# Changes to a nanobody modelled against a Larkinella DUF1508 domain-containing protein

Target sequence: MYFIIEEAKSPSHYQVRLMTEKHQPLMNSELLSSKDACHRCIRMVKRAAAHTDNFIRWDIDKHCFNLHYGDDSQMIGAIKYKSAADRDEAINTSRLAIIEAPVEDYTTSMRQAA

Starting nanobody (VHH) sequence: EVKLVESGGGLVQPGGSLRLSCAASGSIYPAPRMGWYRQTPGKQRDLVADITLLRSTNYGDSVKGRFTISRDNTKNTVYLQMNSLKPEDTAVYYCYGRISVNNRYWGQGTQVTVSS

The site on the DUF1508 protein combined a largely hydrophobic strand surface (I56, W58, H68, Q74, I76) with acidic loop residues (E30, D71, D72). All structures were computed, and each outcome reflects a model's assessment of the variant's interface rather than a measurement. Each variant was compared with the parent sequence, the best design up to that point. Numbering is sequential along each chain, and residues belong to the nanobody unless marked as the target's.

## The CDR loops and target D72

The first variant was Y29→S/L53→F/R98→L/I99→R. Y29 had packed on target W58 and I76, L53 on target I56 and H68, and R98 had formed a salt bridge with target D72; I99 had no stable contact. The combination was predicted to be strongly deleterious. No reliable pose emerged, perhaps because an aromatic contact and a charge pair were removed together.

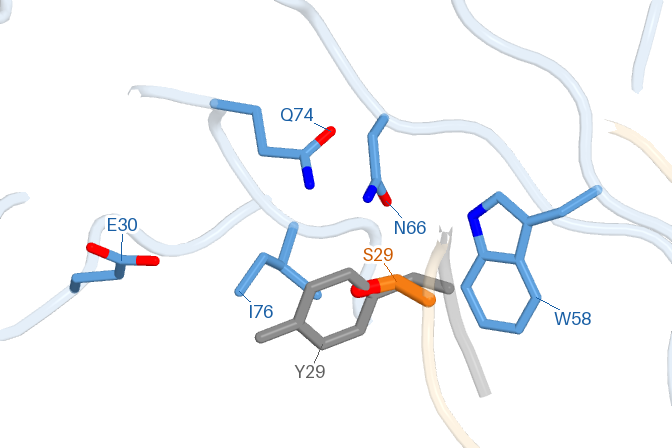
Y29→S laid onto the parent's pose near target W58 and I76, with the old side chain gray, the new one orange and target residues blue. In every panel, a dashed line is a polar contact in that particular model; the description keeps to bonds found in a majority of the models.

R33→K shortened a CDR1 side chain that had formed a salt bridge with target D72. It was predicted to be beneficial and entered the parent sequence. K33 made no persistent contact and L53 lost its packing on target H68, so the contacts did not explain the gain.

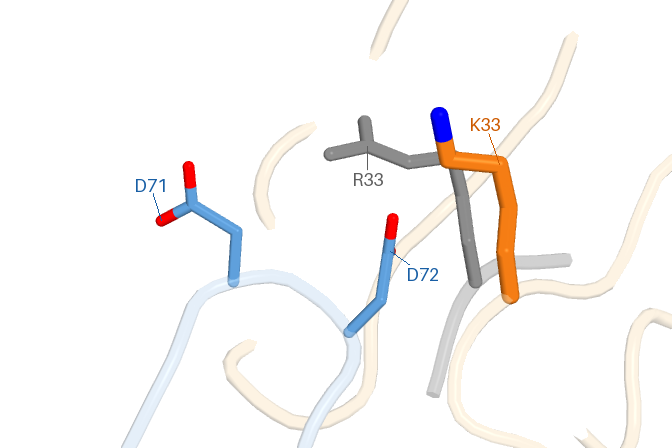
R33→K beside target D71 and D72.

In CDR3, R98→K/S100→N/V101→P altered the salt bridge to target D72, a serine without stable contacts and a valine that grazed target E30. This variant, predicted to be beneficial, became the parent sequence. K98 kept the salt bridge, N100 brushed target E30 and P101 packed on it. Proline may have stiffened the loop, but the individual contributions were not separated.

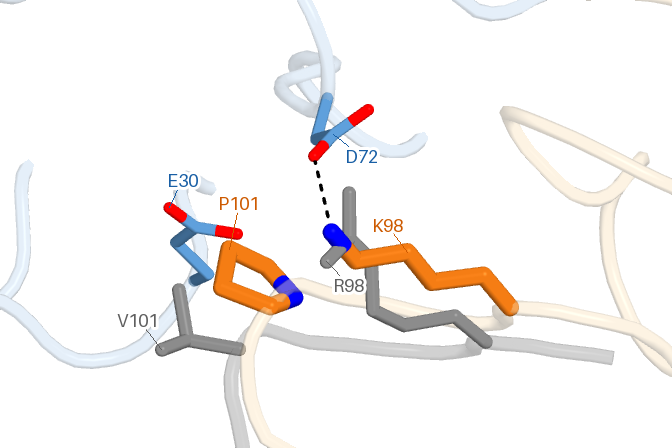
R98→K and V101→P with target E30 and D72.

## CDR1, CDR2 and the surface around target H68

I28→L/P32→A/T52→N/L54→V spanned two loops. I28 had lightly touched target W58 and I60, P32 had packed on target D72 and L54 on target H68, while T52 had no lasting contact. The set was predicted to be beneficial, and all four changes were carried forward. In a shifted pose, L28 packed on target W58 and I60, and A32 and V54 kept their predecessors' partners. N52 packed on target H68 and hydrogen-bonded to target D71, which also gained a salt bridge from K33. Engaging this aspartate may have outweighed the loss of framework contacts and of P30 packing on target W58.

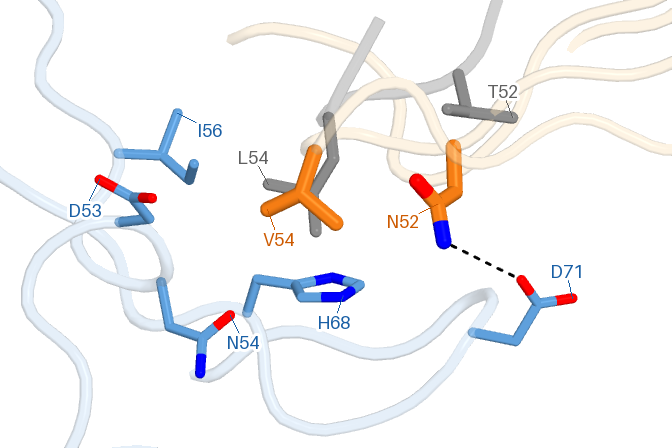
L54→V and T52→N near target I56, H68 and D71.

A31→L enlarged a CDR1 residue that only skimmed target Q74. The change was predicted to be neutral and was not retained. Leucine made equally marginal contact, suggesting that the added bulk found little to pack against.

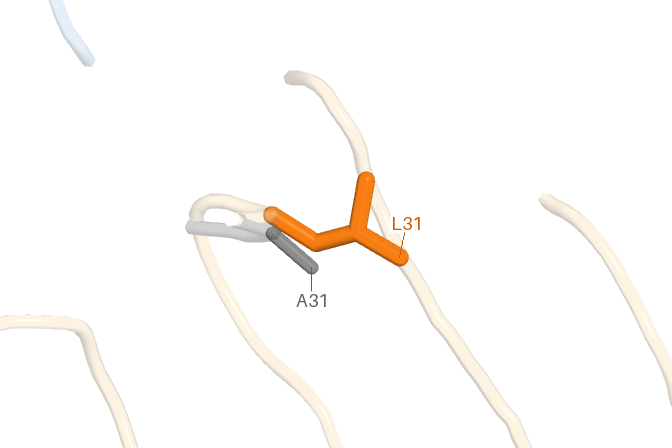
A31→L, with no target residue close enough to be drawn.

N52→K/V54→L replaced two residues packed on target H68, the first also hydrogen-bonded to target D71. Together they were predicted to be strongly deleterious. K52 formed a salt bridge with target D71 and L54 still met target H68, but the pose shifted, separating K33 from target D71 and L28 from target I60. The longer side chains may have displaced the nanobody, exchanging one salt bridge for another at the cost of fit.

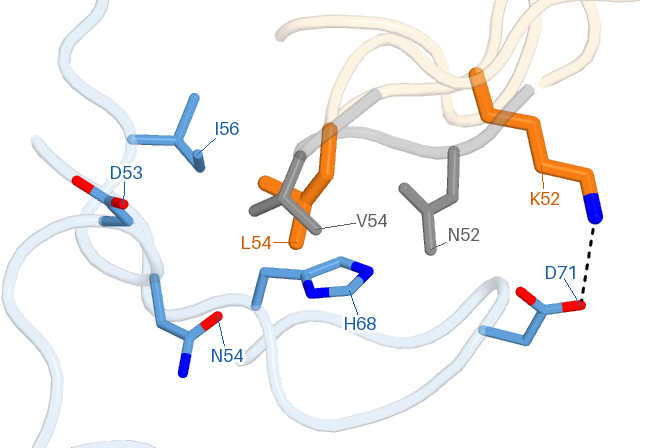
V54→L and N52→K near target H68 and D71.

## CDR3, CDR1 and the acidic loops

K98→Y placed an aromatic ring where lysine had packed on target D72 and paired with its charge. The predicted effect was strongly deleterious. Tyrosine retained the packing but offered a hydrogen bond in place of the salt bridge, and L28 left target I60. A neutral donor was probably a poor substitute for a positive charge beside this carboxylate.

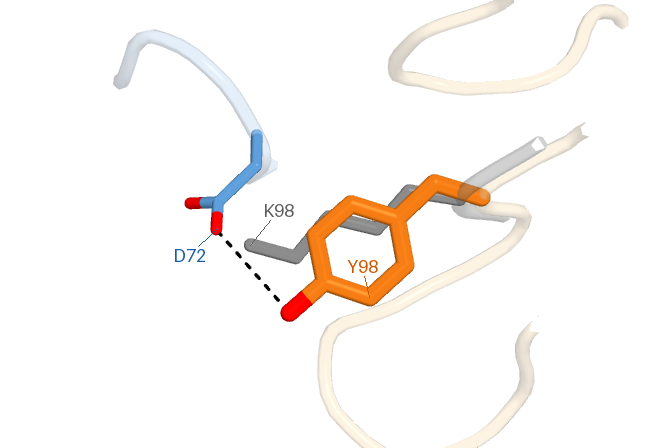
K98→Y beside target D72.

The next variant was L28→I/K33→R/N100→S/N102→Y. L28 had packed on target W58 and I60, K33 on target D71 and D72, and N100 on target E30; N102 had grazed target E30 and L31. It was predicted to be deleterious. S100 still packed on target E30 and Y102 stayed peripheral, but I28 lost target I60. R33 paired with target D72 instead of D71, and N52 lost its hydrogen bond, so a weaker hold on target D71 plausibly contributed.

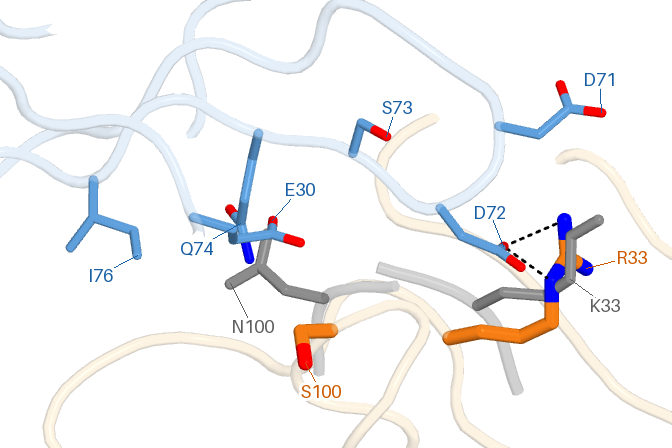
K33→R and N100→S with target E30, D71 and D72.

A31→L/I99→A changed two residues that had each made only glancing contact with target Q74. The pair was predicted to be beneficial and was adopted into the parent sequence. Both positions remained marginal, with A99 also brushing target D72. Because A31→L alone had been neutral, the gain probably came from I99→A, at least alongside L31. The contacts offered no clear reason.

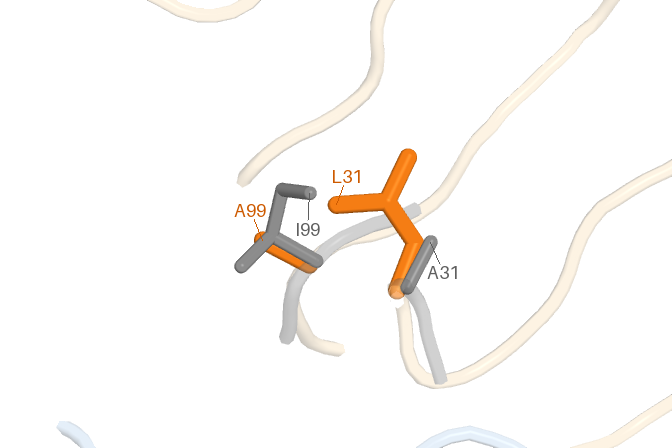
I99→A and A31→L, with no target residue near enough to be drawn.

L28→F/K33→R/P101→R altered the packing on target W58 and I60, the salt bridge to target D71, and a proline resting on target E30 and D72. This combination was predicted to be deleterious. F28 kept both partners, and the R101 backbone hydrogen-bonded to target E30 and D72. R33 reached the backbone of target D71 but paired its charge with target D72, while N52 lost its hydrogen bond. The new bonds apparently did not compensate for those lost or for the proline's packing.

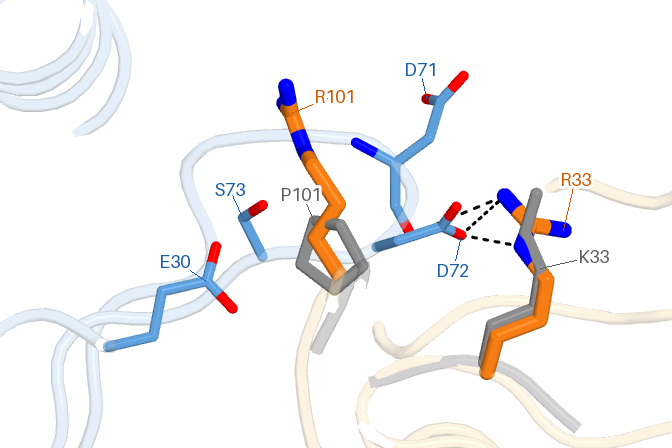
P101→R and K33→R with target E30, D71 and D72.

K33→V/V54→I removed the lysine paired with target D71 and enlarged the valine on target H68. A deleterious effect was predicted. I54 still packed on target H68, but V33 reached only target D72, and N52 and P101 lost contacts with target D71 and E30, respectively. A short, uncharged side chain probably could not hold target D71, although I54 may also have contributed.

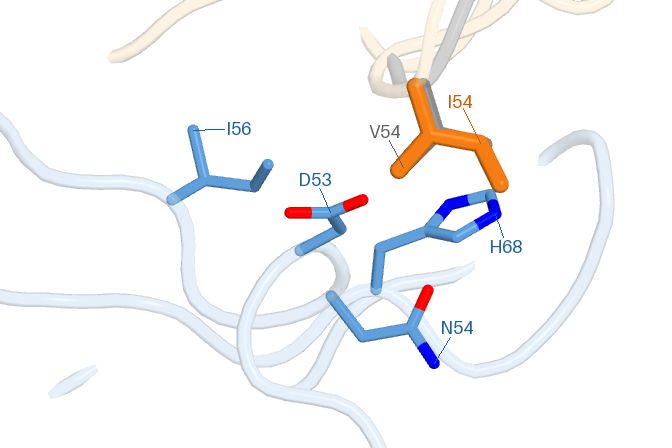
V54→I near target I56 and H68.

L28→I/K33→R/N100→S/P101→R changed the contact with target W58 and I60, the salt bridge to target D71, and both residues packed on target E30. The result was predicted to be strongly deleterious. I28 kept its partners, R33 again paired with target D72, and S100 made only faint contacts. R101 gained a salt bridge to target E30 and a hydrogen bond to target S73, suggesting that an added charge pair could not make up for looser packing.

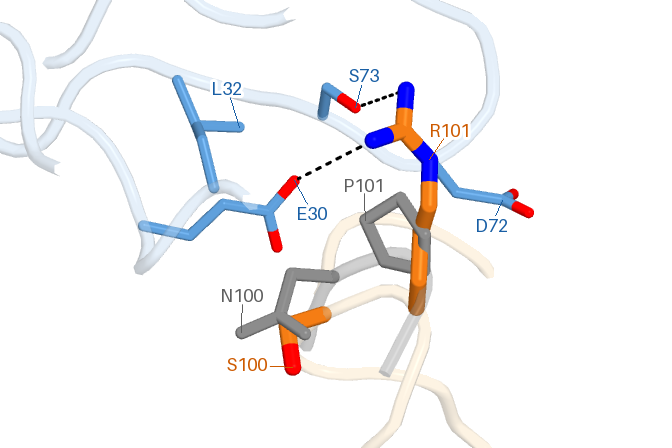
P101→R and N100→S near target E30, D72 and S73.

## CDR2 and the flanking contacts

L28→I/L53→S/K98→R/R104→Q covered all three CDRs. L28 had packed on target W58 and I60, L53 on target I56, H68 and Q74, and K98 had paired with target D72; R104 lacked stable contacts. The variant was predicted to be deleterious. R98 preserved the salt bridge and Q104 remained unengaged. S53 kept target I56 and hydrogen-bonded to target H68 but lost target Q74, while I28 only grazed target I60. Reduced hydrophobic coverage was a likely cause.

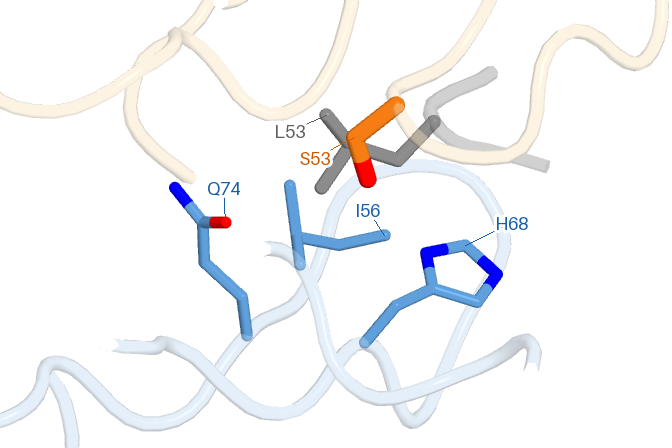
L53→S with target I56, H68 and Q74.

K33→R/V54→I lengthened the side chains that engaged target D71 and H68, respectively. The two changes were predicted to be deleterious. R33 paired with target D72 instead, and I54 stayed on target H68, but N52, L28 and P30 lost their packing on target H68, I60 and I56, respectively. Even these conservative changes appeared to disturb the seating of both loops.

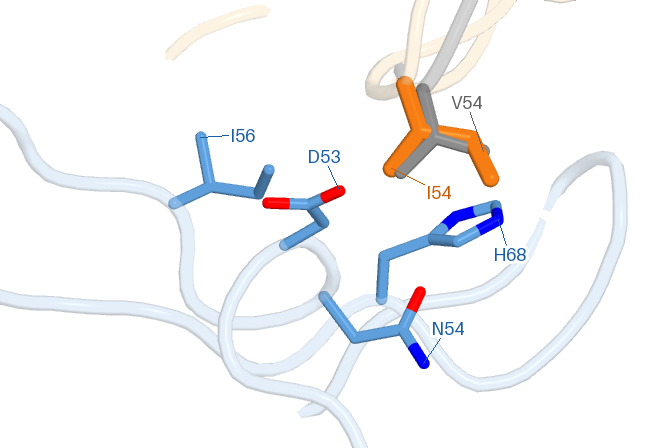
V54→I alongside target N54, I56 and H68.

In Y29→V/L31→Y/K33→R/N100→Y, the original residues had packed on target W58 and I76, skimmed target Q74, paired with target D71 and packed on target E30, in that order. The predicted outcome was strongly deleterious. V29 and Y31 kept the same partners, Y100 added target I76, and R33 formed salt bridges with both target aspartates. However, P30 left target I56 and N52 stopped packing on target H68. Valine may have covered the hydrophobic surface less well than tyrosine, though its effect was not isolated.

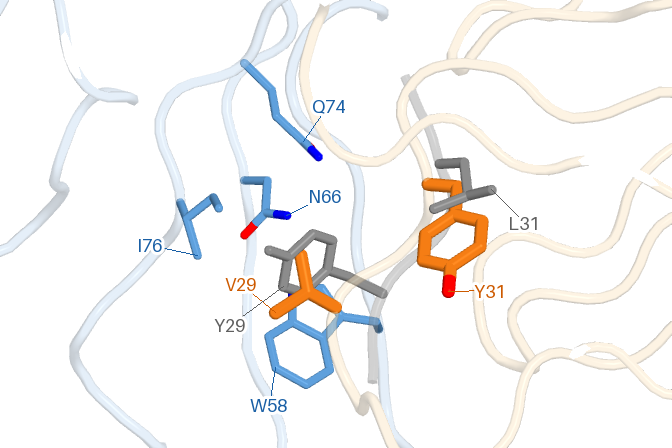
Y29→V and L31→Y near target W58, Q74 and I76.

P101→L/N102→F replaced the CDR3 proline on target E30 and D72 and an asparagine at the edge of target L31. This pair was predicted to be deleterious. F102 packed on target L31, but L101 made only a backbone hydrogen bond to target E30, and K33 lost its packing on target D71. The proline's fit or rigidity may have mattered more than the new hydrophobic contact.

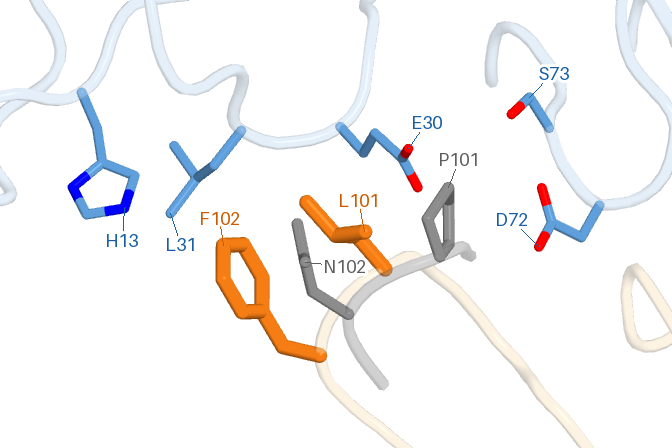
P101→L and N102→F near target E30, L31 and D72.

V54→Y introduced a large ring where valine had packed on target H68. On its own, it was predicted to be strongly deleterious. Y54 kept that partner and added packing and a hydrogen bond with target N54, while CDR3 gained hydrogen bonds to target Q74. Yet K33, N52 and L53 lost packing on target D71, H68 and Q74, respectively, suggesting that the ring pushed its neighbours out of place.

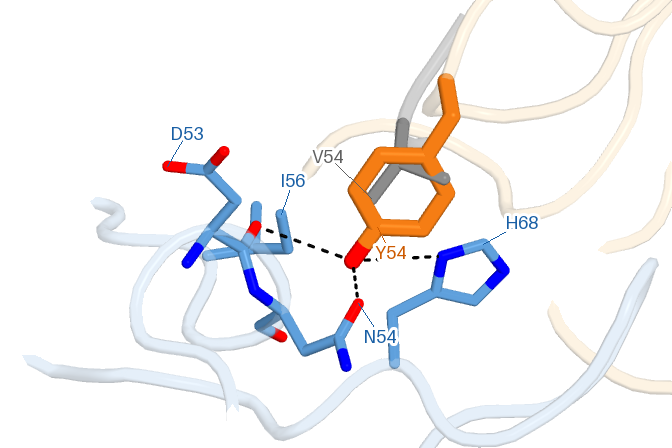
V54→Y with target N54, I56 and H68.

## The hydrophobic surface around target W58

L28→F/Y29→V/L53→V reshaped the residues packed on target W58 and I60, on target W58 and I76, and on target I56, H68 and Q74. The trio was predicted to be strongly deleterious. F28 and V29 kept their partners, but V53 no longer reached target Q74. K33 and N52 also lost packing, although N52 hydrogen-bonded to the backbone of target D71. The smaller valines probably filled the interface less completely.

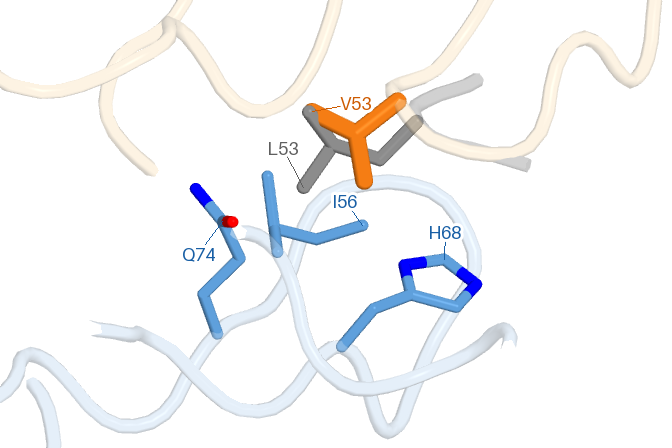
L53→V with target I56, H68 and Q74.

P30→I replaced a proline that packed on target I56 and hydrogen-bonded through its backbone to target Q74. This single change was predicted to be strongly deleterious. I30 preserved both interactions and added target W58, and A32 and A99 gained contacts with target Q74, but L28 lost both target W58 and I60. Proline may have held CDR1 in a shape that let L28 reach them.

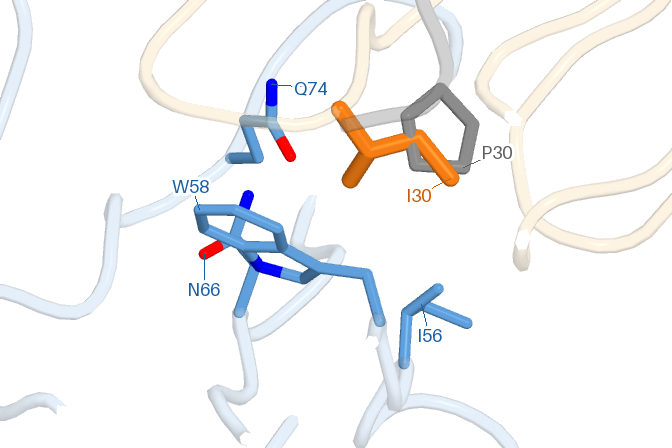
P30→I near target I56, W58 and Q74.

## What the predictions favored at this site

The best design was the parent sequence established by A31→L/I99→A. It was predicted to be far better than the starting nanobody, with a confidently modelled interface.

Final sequence: EVKLVESGGGLVQPGGSLRLSCAASGSLYPLAKMGWYRQTPGKQRDLVADINLVRSTNYGDSVKGRFTISRDNTKNTVYLQMNSLKPEDTAVYYCYGKANPNNRYWGQGTQVTVSS

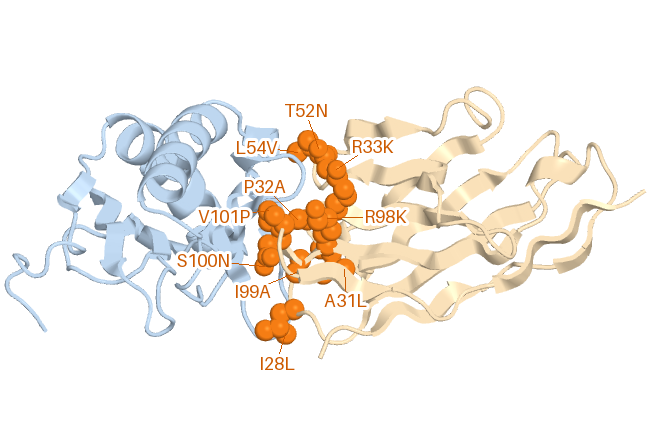
The final complex, with the target pale blue, the nanobody pale orange and side chains that differ from the start as orange spheres.

On the hydrophobic surface, the predictions favored L28 across target W58 and I60, aromatic Y29 on target W58 and I76, and P30 on target I56. Around target H68, they favored a leucine at 53, long enough to reach target I56 and Q74, beside a compact valine at 54.

At the acidic loops, they favored a positive charge for each aspartate: K33, supported by a hydrogen bond from N52, for target D71, and K98 for target D72. A32 also packed on target D72, N100 and P101 lay against target E30, and a small residue suited position 99. Many of these preferences came from grouped changes, with the clearest single-change evidence at 30, 33, 54 and 98.

The predictions argued against replacing P30 or P101, removing the charge at 98, returning to arginine at 33 and adding bulk at 54. New hydrogen bonds or salt bridges rarely helped when they came at the expense of existing packing.